The target was 8-oxo-dGTP diphosphatase, an enzyme that breaks down an oxidized nucleotide before it can be built into DNA. The site spanned several strands and two loops, one bearing serine, leucine and proline, the other aspartate and phenylalanine.

The target sequence: MKKVINVVGAIIFSDNKILCAQRSEKMSLPLMWEFPGGKAEKNEIEKDALIREIREEMKCDLIVGDKVITTEHEYDFGIVRLTTYKCTLNKELPTLTEHKSIEWLSINELDKLNWAPADIPAVNKIMTEG

The starting design, a helical minibinder of 93 residues: DNMTLEQFYQLTDVMDRIYNEYVRLKAAGQISARADELIDEGLDLFYDFMFAGADIRPVRRIVAQIRGELDPESKLGRLFQRLDELLEEVQNN

Predicted starting complex, target first:
């Protein structure tokens, strides 16, 4: 079977707004917007990977809720899988470490951002279903 | 100044071509153990950069090591040269 790389993303709700993170100038697809997260490590449960990644990237504690969507893109060299989850924060505010900026947007404002292509299915699902 | 979607797709396209040639050479027993090990690690680092928000520098370093193990006139060597050129363009945007 082809190698699968599992990437997880957090759709973080606070006060009816969603945290959107802008990729830095040094990342692939720079300055595009994404739901923050990262690669699940070998044998790591996806929700634990999200908690770890958000703690590393934003220095806050994540409460992980329901799965929103899983998408896959197949290359000859492997499969990239992105799974996004609805999340909330446990009291701490995010601190930027790797991202260029963040924005807190209401659901109906999400389409104002230039989203990375991989994040678009999750954006669309949240905008239609909440 | 920044990586464009066109550059992103150029990178994934060249990596597909690298992977296909690598698999062919590996199945034919025509790749050194050192090159095989480096390319396996390089695929992981490429994933981290392209899809997981990692810095470009580890993938740049491993590509340089891989190129040092390959005949630069071989098909795989030329593909890694192309990958390195694309990564350099992206890094210098």
């Amino acid at each position: 079977m082809k190698k699968v790389i599992n990437v997880v993303g957090a759709i973080i709700f606070s006060d009816n707004k969603i945290l959107c993170a802008q990729r830095s100038e040094k990342m692939s697809l720079p300055l595009m917007w994404e739901f923050p997260g990262g690669k699940a490590e070998k044998n790591e449960i996806e929700k634990d990977a999200l908690i770890r990644e958000i703690r590393e990237e934003m220095k806050c504690d994540l409460i992980v809720g329901d799965k929103v969507i899983t998408t896959e893109h197949e290359y000859d060299f492997g499969i990239v899988r992105l799974t996004t989850y609805k999340c909330t924060l446990n009291k701490e505010l995010p601190t930027l470490t790797e991202h260029k900026s963040i924005e807190w947007l209401s659901i109906n404002e999400l389409d104002k951002l230039n989203w990375a292509p991989a994040d678009i299915p999750a954006v669309n699902k949240i905008m239609t279903e909440g | 100044d920044n990586m464009t979607l066109e550059q992103f797709y150029q990178l994934t396209d060249v990596m597909d071509r690298i992977y296909n040639e690598y698999v062919r050479l590996k199945a034919a027993g025509q790749i050194s153990a050192r090159a095989d090990e480096l390319i396996d690690e390089g695929l992981d680092l490429f994933y981290d950069f392209m899809f997981a928000g990692a810095d470009i520098r580890p993938v740049r370093r491993i590509v340089a090591q891989i190129r040092g193990e390959l005949d630069p006139e071989s098909k795989l060597g030329r593909l890694f040269q192309r990958l390195d050129e694309l990564l350099e363009e992206v890094q210098n945007n």

All structures and outcomes here were computed, so they are plausible predictions that no measurement has confirmed. Each step made substitutions in the best binder so far, called the template, and was judged against it.

The first step put valine in place of Thr12 and tyrosine in place of Phe51. Both original residues lay against the target's Tyr75 and Phe77, and Phe51 also reached its Val80. Predicted binding was greatly reduced, and no reliable pose emerged. Removing one hydroxyl or adding another may have upset a snug aromatic patch.

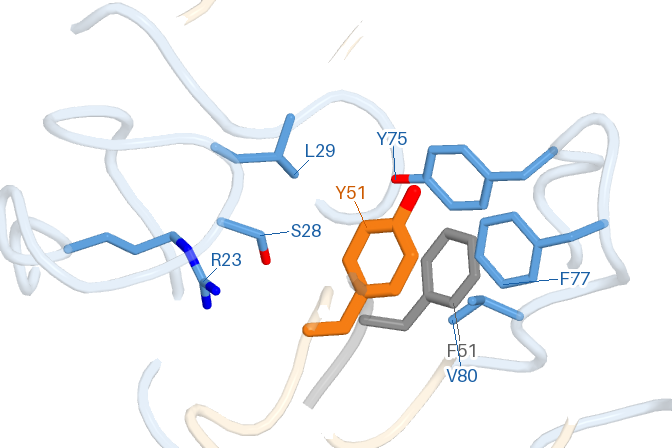
Tyrosine (orange) in place of Phe51 (gray), with target residues in blue, including Tyr75, Phe77 and Val80. Only one of the repeated predictions is pictured each time, with dashes for its possible hydrogen bonds; the description keeps to bonds found in a majority of the models.

Next came isoleucine in place of Phe8, which touched the target's Leu29, and leucine in place of Phe51 at the aromatic patch. This variant came out far behind in the prediction and could not be placed with confidence. Smaller, branched side chains may have been poor stand-ins for one or both rings.

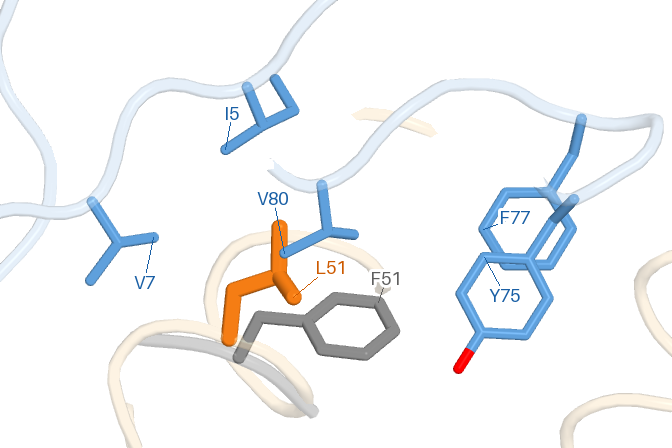
Leucine in place of Phe51, laid onto the earlier pose beside the target's Tyr75, Phe77 and Val80.

The third step tried lysine in place of Gln30, a loop residue without a lasting target contact, and valine in place of Ala52, which grazed the target's Lys39 from helix 2. Predicted binding improved, and both joined the template. Val52 now rested against that lysine, while Lys30 stayed unengaged. The extra nonpolar contact was the likelier cause, although neither substitution was tested alone.

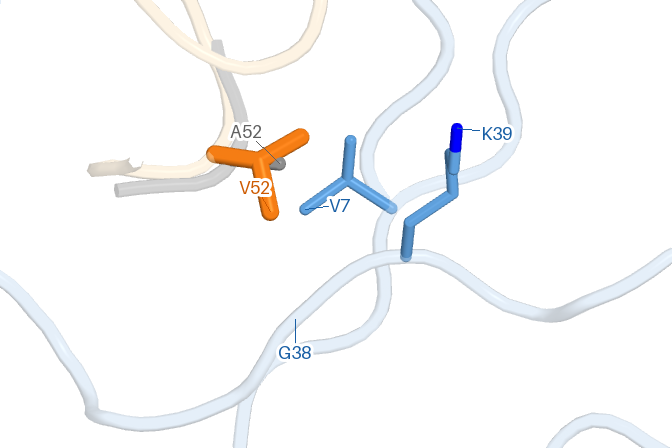
Valine in place of Ala52, near the target's Val7, Gly38 and Lys39.

Methionine then went in place of Tyr47, which met the target's Lys3, Ile5, Phe77 and Gly78. The substitution was predicted to be beneficial and was kept. Met47 held all those contacts except Lys3, which now lay against the binder's Leu43 and Asp44, and the binder's Val52 reached the target's Ile5. A slimmer, flexible side chain probably let helix 2 settle more closely.

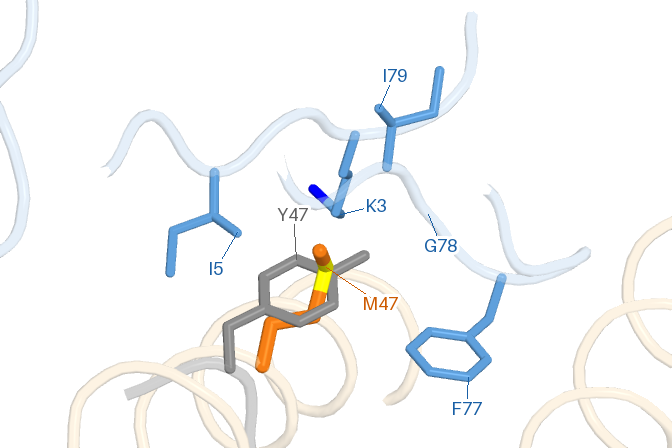
Methionine in place of Tyr47, among the target's Lys3, Ile5, Phe77 and Gly78.

Step five combined tyrosine in place of Phe8, beside the target's Leu29, with aspartate in place of Glu73, a loop residue with no steady partner on the target. Predicted binding was essentially unchanged, so the template stood. Tyr8 still touched the leucine, suggesting that either ring could serve.

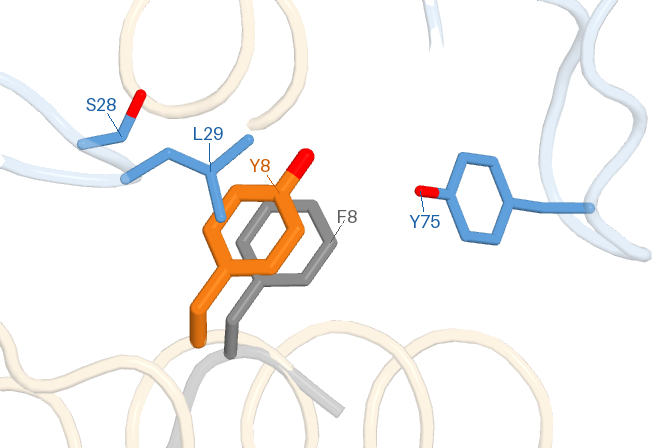
Tyrosine in place of Phe8, with the target's Ser28, Leu29 and Tyr75.

The next pair was phenylalanine in place of Met15, which leaned on the target's Phe77, and histidine in place of Met50, whose backbone hydrogen-bonded to the target's Ser28. It came out behind in the prediction. Both contacts survived, but the binder's Asp16 lost its hydrogen bond to the backbone of the target's Phe77. A rigid ring at position 15 may have nudged that loop.

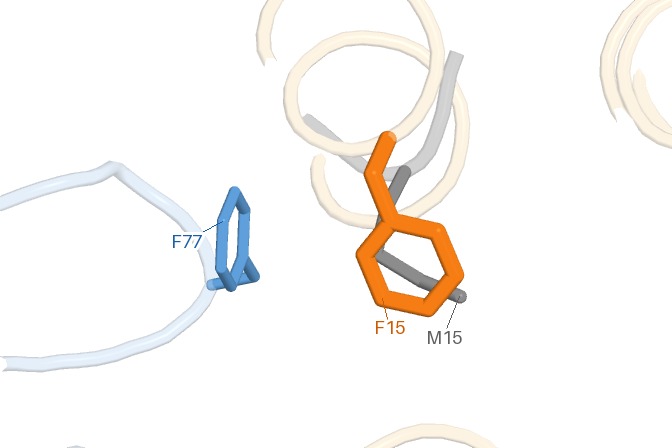
Phenylalanine in place of Met15, beside the target's Phe77.

Step seven put lysine in place of Asp16 and aspartate in place of Met47. Asp16 had hydrogen-bonded to the backbone of the target's Asp76 and Phe77, despite the nearby like charge, and Met47 had covered the target's Ile5, Phe77 and Gly78. Predicted binding was far weaker, with no dependable pose. Lysine's side chain cannot accept those hydrogen bonds, and a charge at position 47 would face nonpolar groups, so either could have been responsible.

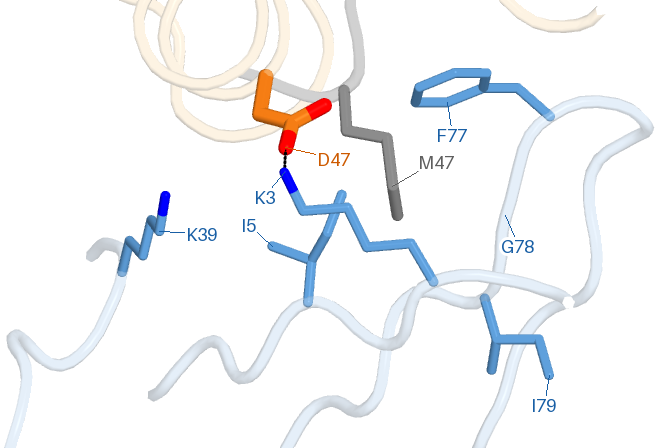
Aspartate in place of Met47, near the target's Ile5, Phe77 and Gly78.

Isoleucine in place of Phe8, the neighbor of the target's Leu29, was then paired with arginine in place of Tyr19, which lay over the target's Asp76 and Phe77. The pair was predicted to be strongly deleterious, leaving the binder's position uncertain. Whatever attraction arginine offered the aspartate apparently could not offset the loss of both rings.

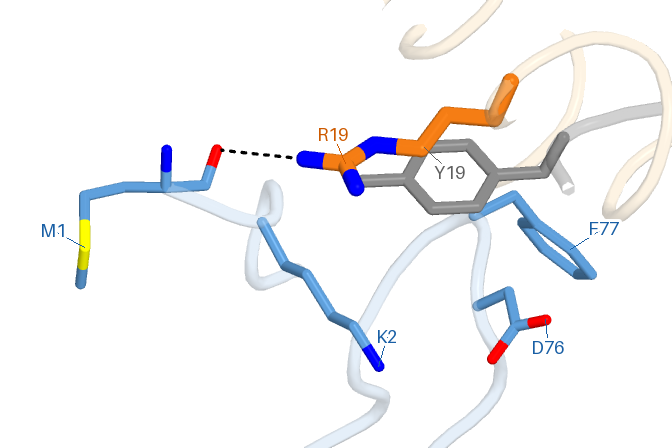
Arginine in place of Tyr19, near the target's Asp76 and Phe77.

Step nine used lysine in place of Asp16, the hydrogen-bond partner of the target's loop backbone, with glutamate in place of Met47, beside the target's Ile5 and Phe77. Predicted binding fell sharply, and no trustworthy pose formed. Glutamate is closer to methionine in length but still charged, and the shared Lys16 could also have explained both this result and step seven.

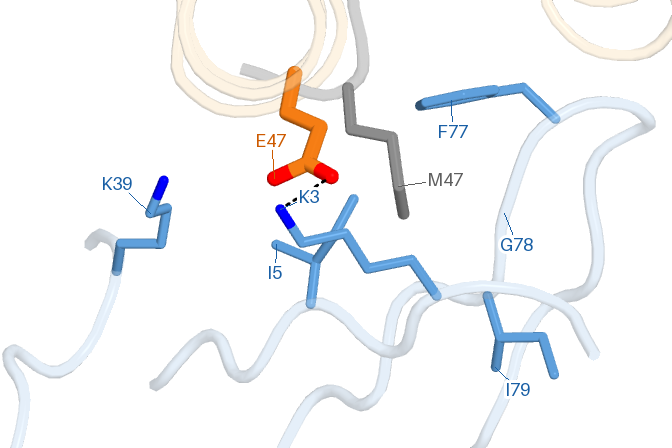
Glutamate in place of Met47, near the target's Ile5, Phe77 and Gly78.

Tyrosine in place of Phe8, next to the target's Leu29, was then tried alone. It was predicted to be neutral and was not adopted. The leucine contact persisted, and the hydroxyl seemed to add little.

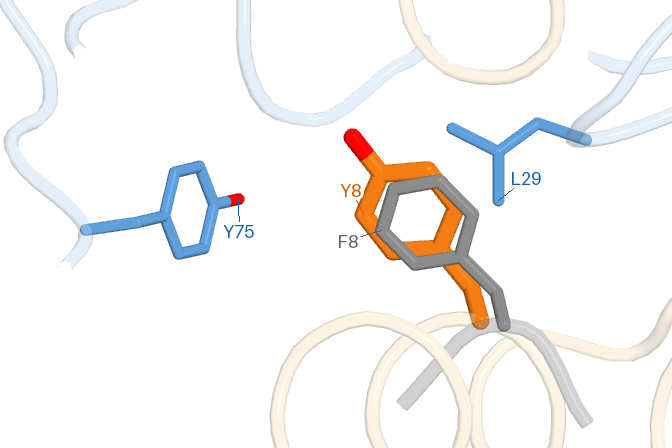
Tyrosine in place of Phe8, with the target's Leu29 and Tyr75.

Step eleven put aspartate in place of Gln7, which had no lasting target contact, and tyrosine in place of Phe8, by the target's Leu29. This design came out ahead in the prediction and became the template. Tyr8 now touched the target's Ser28 too, while Asp7 found no steady partner. Since tyrosine alone had been neutral, aspartate made the difference in this pairing, perhaps by stabilizing the start of helix 1, where negative charge is often favorable.

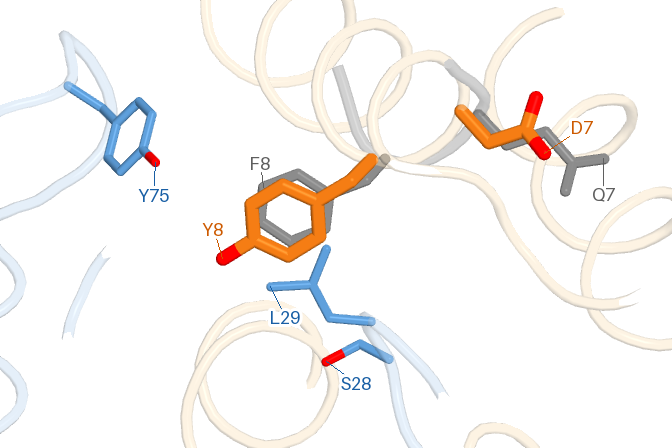
Aspartate in place of Gln7 and tyrosine in place of Phe8, with the target's Ser28, Leu29 and Tyr75.

Next were asparagine in place of Asp16, bonded to the target's loop backbone, and glutamate in place of Lys75, a helix 4 residue without a regular target contact. Predicted binding was reduced. Asn16 kept the backbone hydrogen bond to the target's Asp76 but lost the one to its Phe77. That bond may have been worth more than relief from charge repulsion, though Glu75 could have contributed.

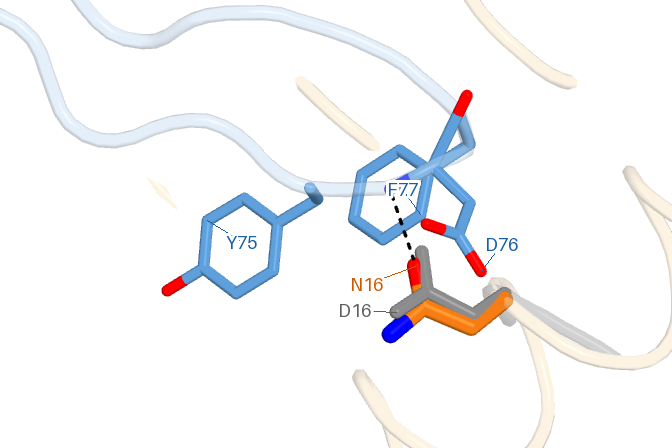
Asparagine in place of Asp16, beside the target's Tyr75, Asp76 and Phe77.

Histidine in place of Leu43, which touched the target's Lys3, came with methionine in place of Phe51, nestled among the target's Tyr75, Phe77 and Val80. The variant fell far behind in the prediction, without a convincing pose. Every replacement of Phe51 had ended this way, suggesting that its plain ring mattered, although each came with a second substitution.

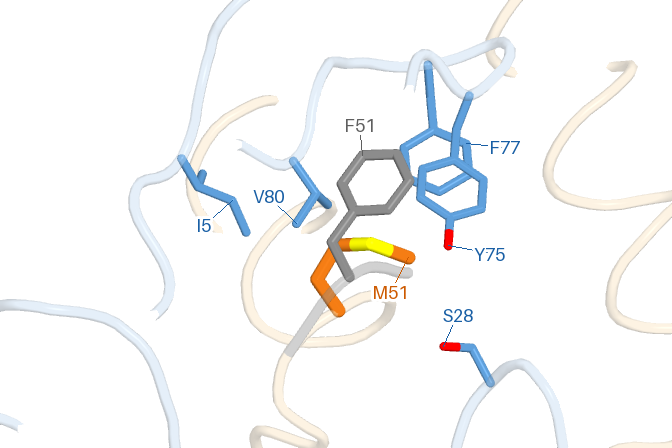
Methionine in place of Phe51, near the target's Tyr75, Phe77 and Val80.

Step fourteen introduced histidine in place of Asn20, which hydrogen-bonded to the target's Asp76, and methionine in place of Phe46, which flanked its Phe77. Predicted binding was much weaker. His20 preserved the hydrogen bond, but Met46 made no stable contact, and the binder's Asn2 left the target's Pro30. Lost aromatic packing was a plausible cause.

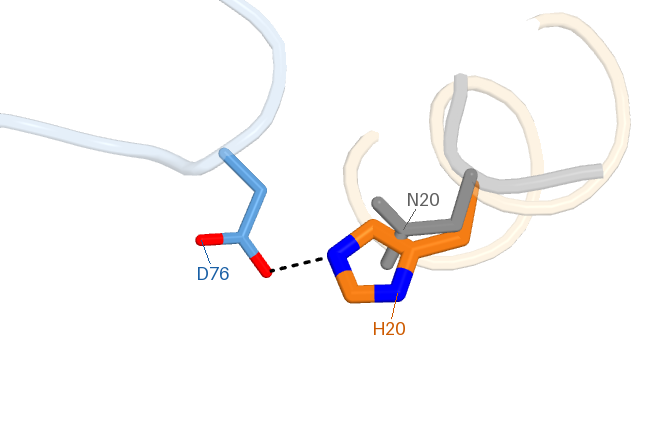
Histidine in place of Asn20, beside the target's Asp76.

Valine then went in place of Leu5, which reached the target's Pro117. The substitution was predicted to be deleterious. Val5 touched the target's Met32 instead, probably being too short to reach the proline.

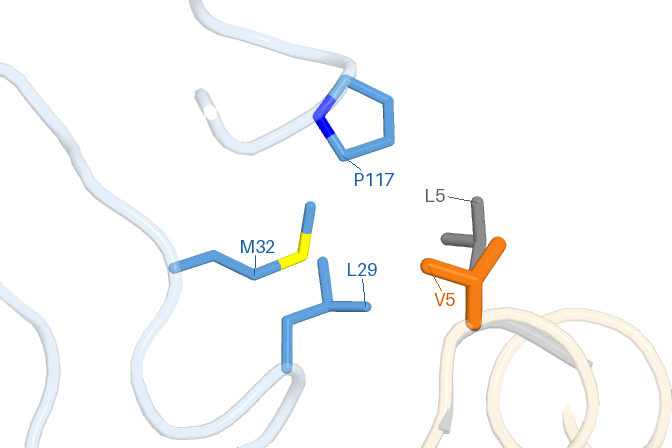
Valine in place of Leu5, with the target's Leu29, Met32 and Pro117.

Step sixteen put leucine in place of Met15, against the target's Phe77. Predicted binding was greatly reduced. Leu15 kept that contact, the binder's Tyr8 gained a hydrogen bond to the target's Tyr75, and its Met47 reached the target's Ile79. However, the binder's Asn2, Leu5 and Phe46 lost the target's Pro30, Pro117 and Phe77, respectively. Like phenylalanine earlier, leucine may have fitted less easily than unbranched methionine, shifting the binder.

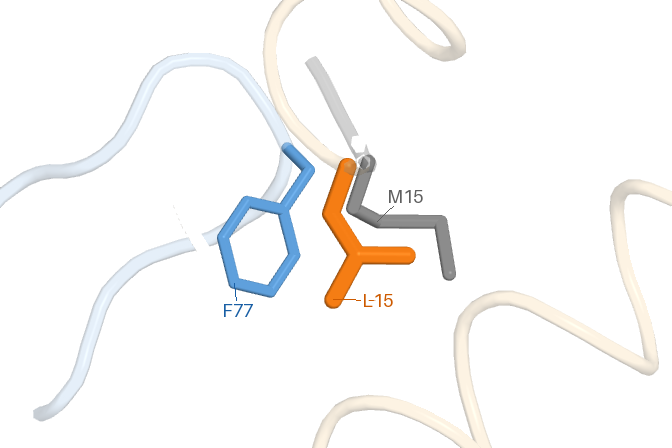
Leucine in place of Met15, beside the target's Phe77.

Tryptophan in place of Thr12, which touched the target's Tyr75 and Phe77, was combined with asparagine in place of Asp16, the partner of the adjoining loop backbone. The pair came out far behind in the prediction. Trp12 retained both neighbors, but Asn16 engaged only the target's Asp76. The binder picked up packing at the target's Lys2 and Ser28 while losing its Pro30 and Pro117, as though the bulky ring had levered the start of helix 1 away.

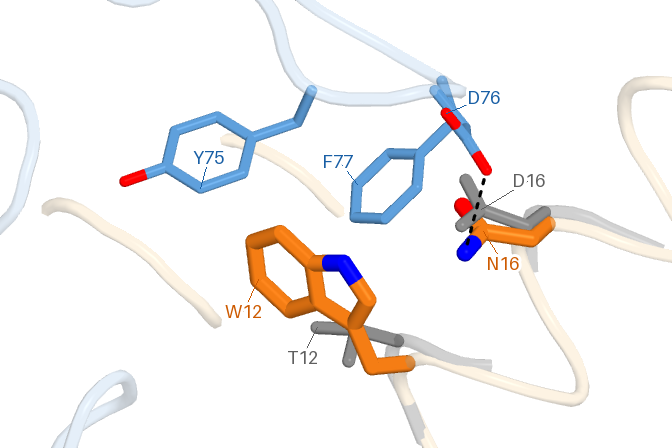
Tryptophan in place of Thr12 and asparagine in place of Asp16, with the old binder laid onto the new pose by the target's Tyr75, Asp76 and Phe77.

Phenylalanine went in place of Asn2, a loop residue touching the target's Pro30. Predicted binding was about the same, and the template stayed. Phe2 also reached the target's Glu25 and Leu31, but the contacts did not explain why this brought no gain.

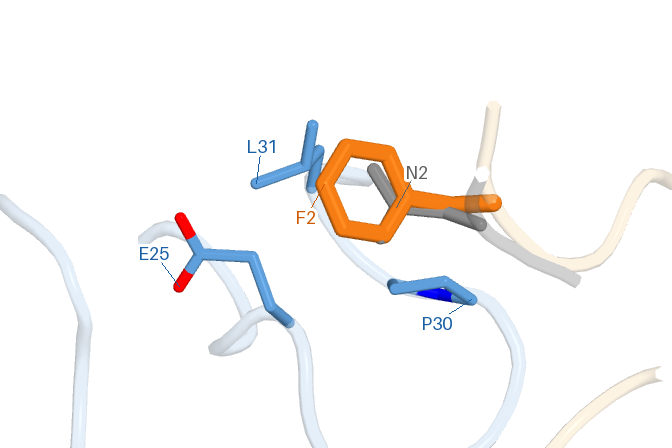
Phenylalanine in place of Asn2, with the target's Glu25, Pro30 and Leu31.

Step nineteen put histidine in place of Asp44, which formed a salt bridge with the target's Lys3. It was predicted to be strongly deleterious. His44 still touched the lysine, but the salt bridge was gone, implying that the negative charge was what counted.

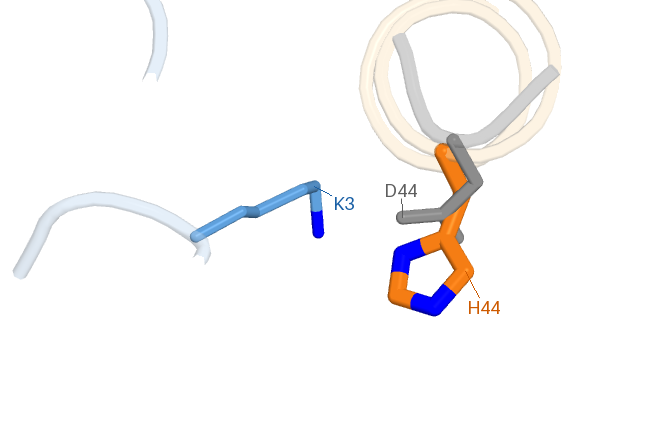
Histidine in place of Asp44, beside the target's Lys3.

The best design was therefore the template from step eleven, carrying Asp7, Tyr8, Lys30, Met47 and Val52. It came out far ahead of the start in the prediction, with a confidently modelled interface.

Its sequence: DNMTLEDYYQLTDVMDRIYNEYVRLKAAGKISARADELIDEGLDLFMDFMFVGADIRPVRRIVAQIRGELDPESKLGRLFQRLDELLEEVQNN

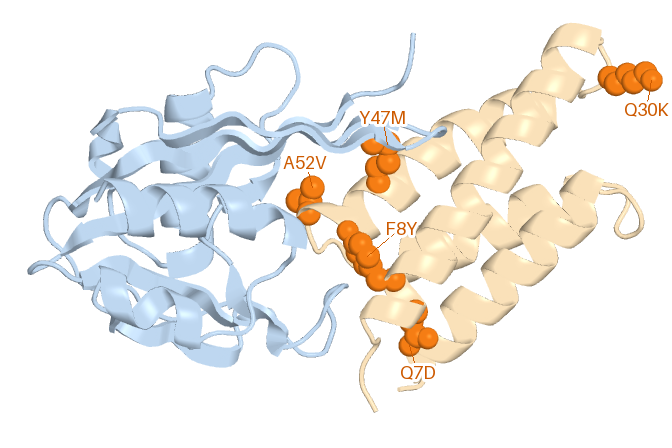
The final complex, with the target pale blue, the binder pale orange and the substituted side chains as orange spheres.

The predictions favored a binder that surrounded the target's Phe77 with closely fitted side chains: compact Thr12, flexible Met15 and Met47, and rings at positions 19, 46 and 51. Of these, only the methionines were tested singly. Around that core, they favored aspartate at 16 for the target's loop backbone, a negative charge at 44 for its Lys3, leucine at 5 for its Pro117, and probably a ring at 8 for its Leu29 and valine at 52 beside its Lys39. Aspartate at 7 seemed to help indirectly.

They disfavored shortening Leu5, branching at 15 and removing the charge at 44. Paired substitutions also cautioned, less certainly, against bulk at 12, lysine or asparagine at 16, acids at 47 and replacing the core rings.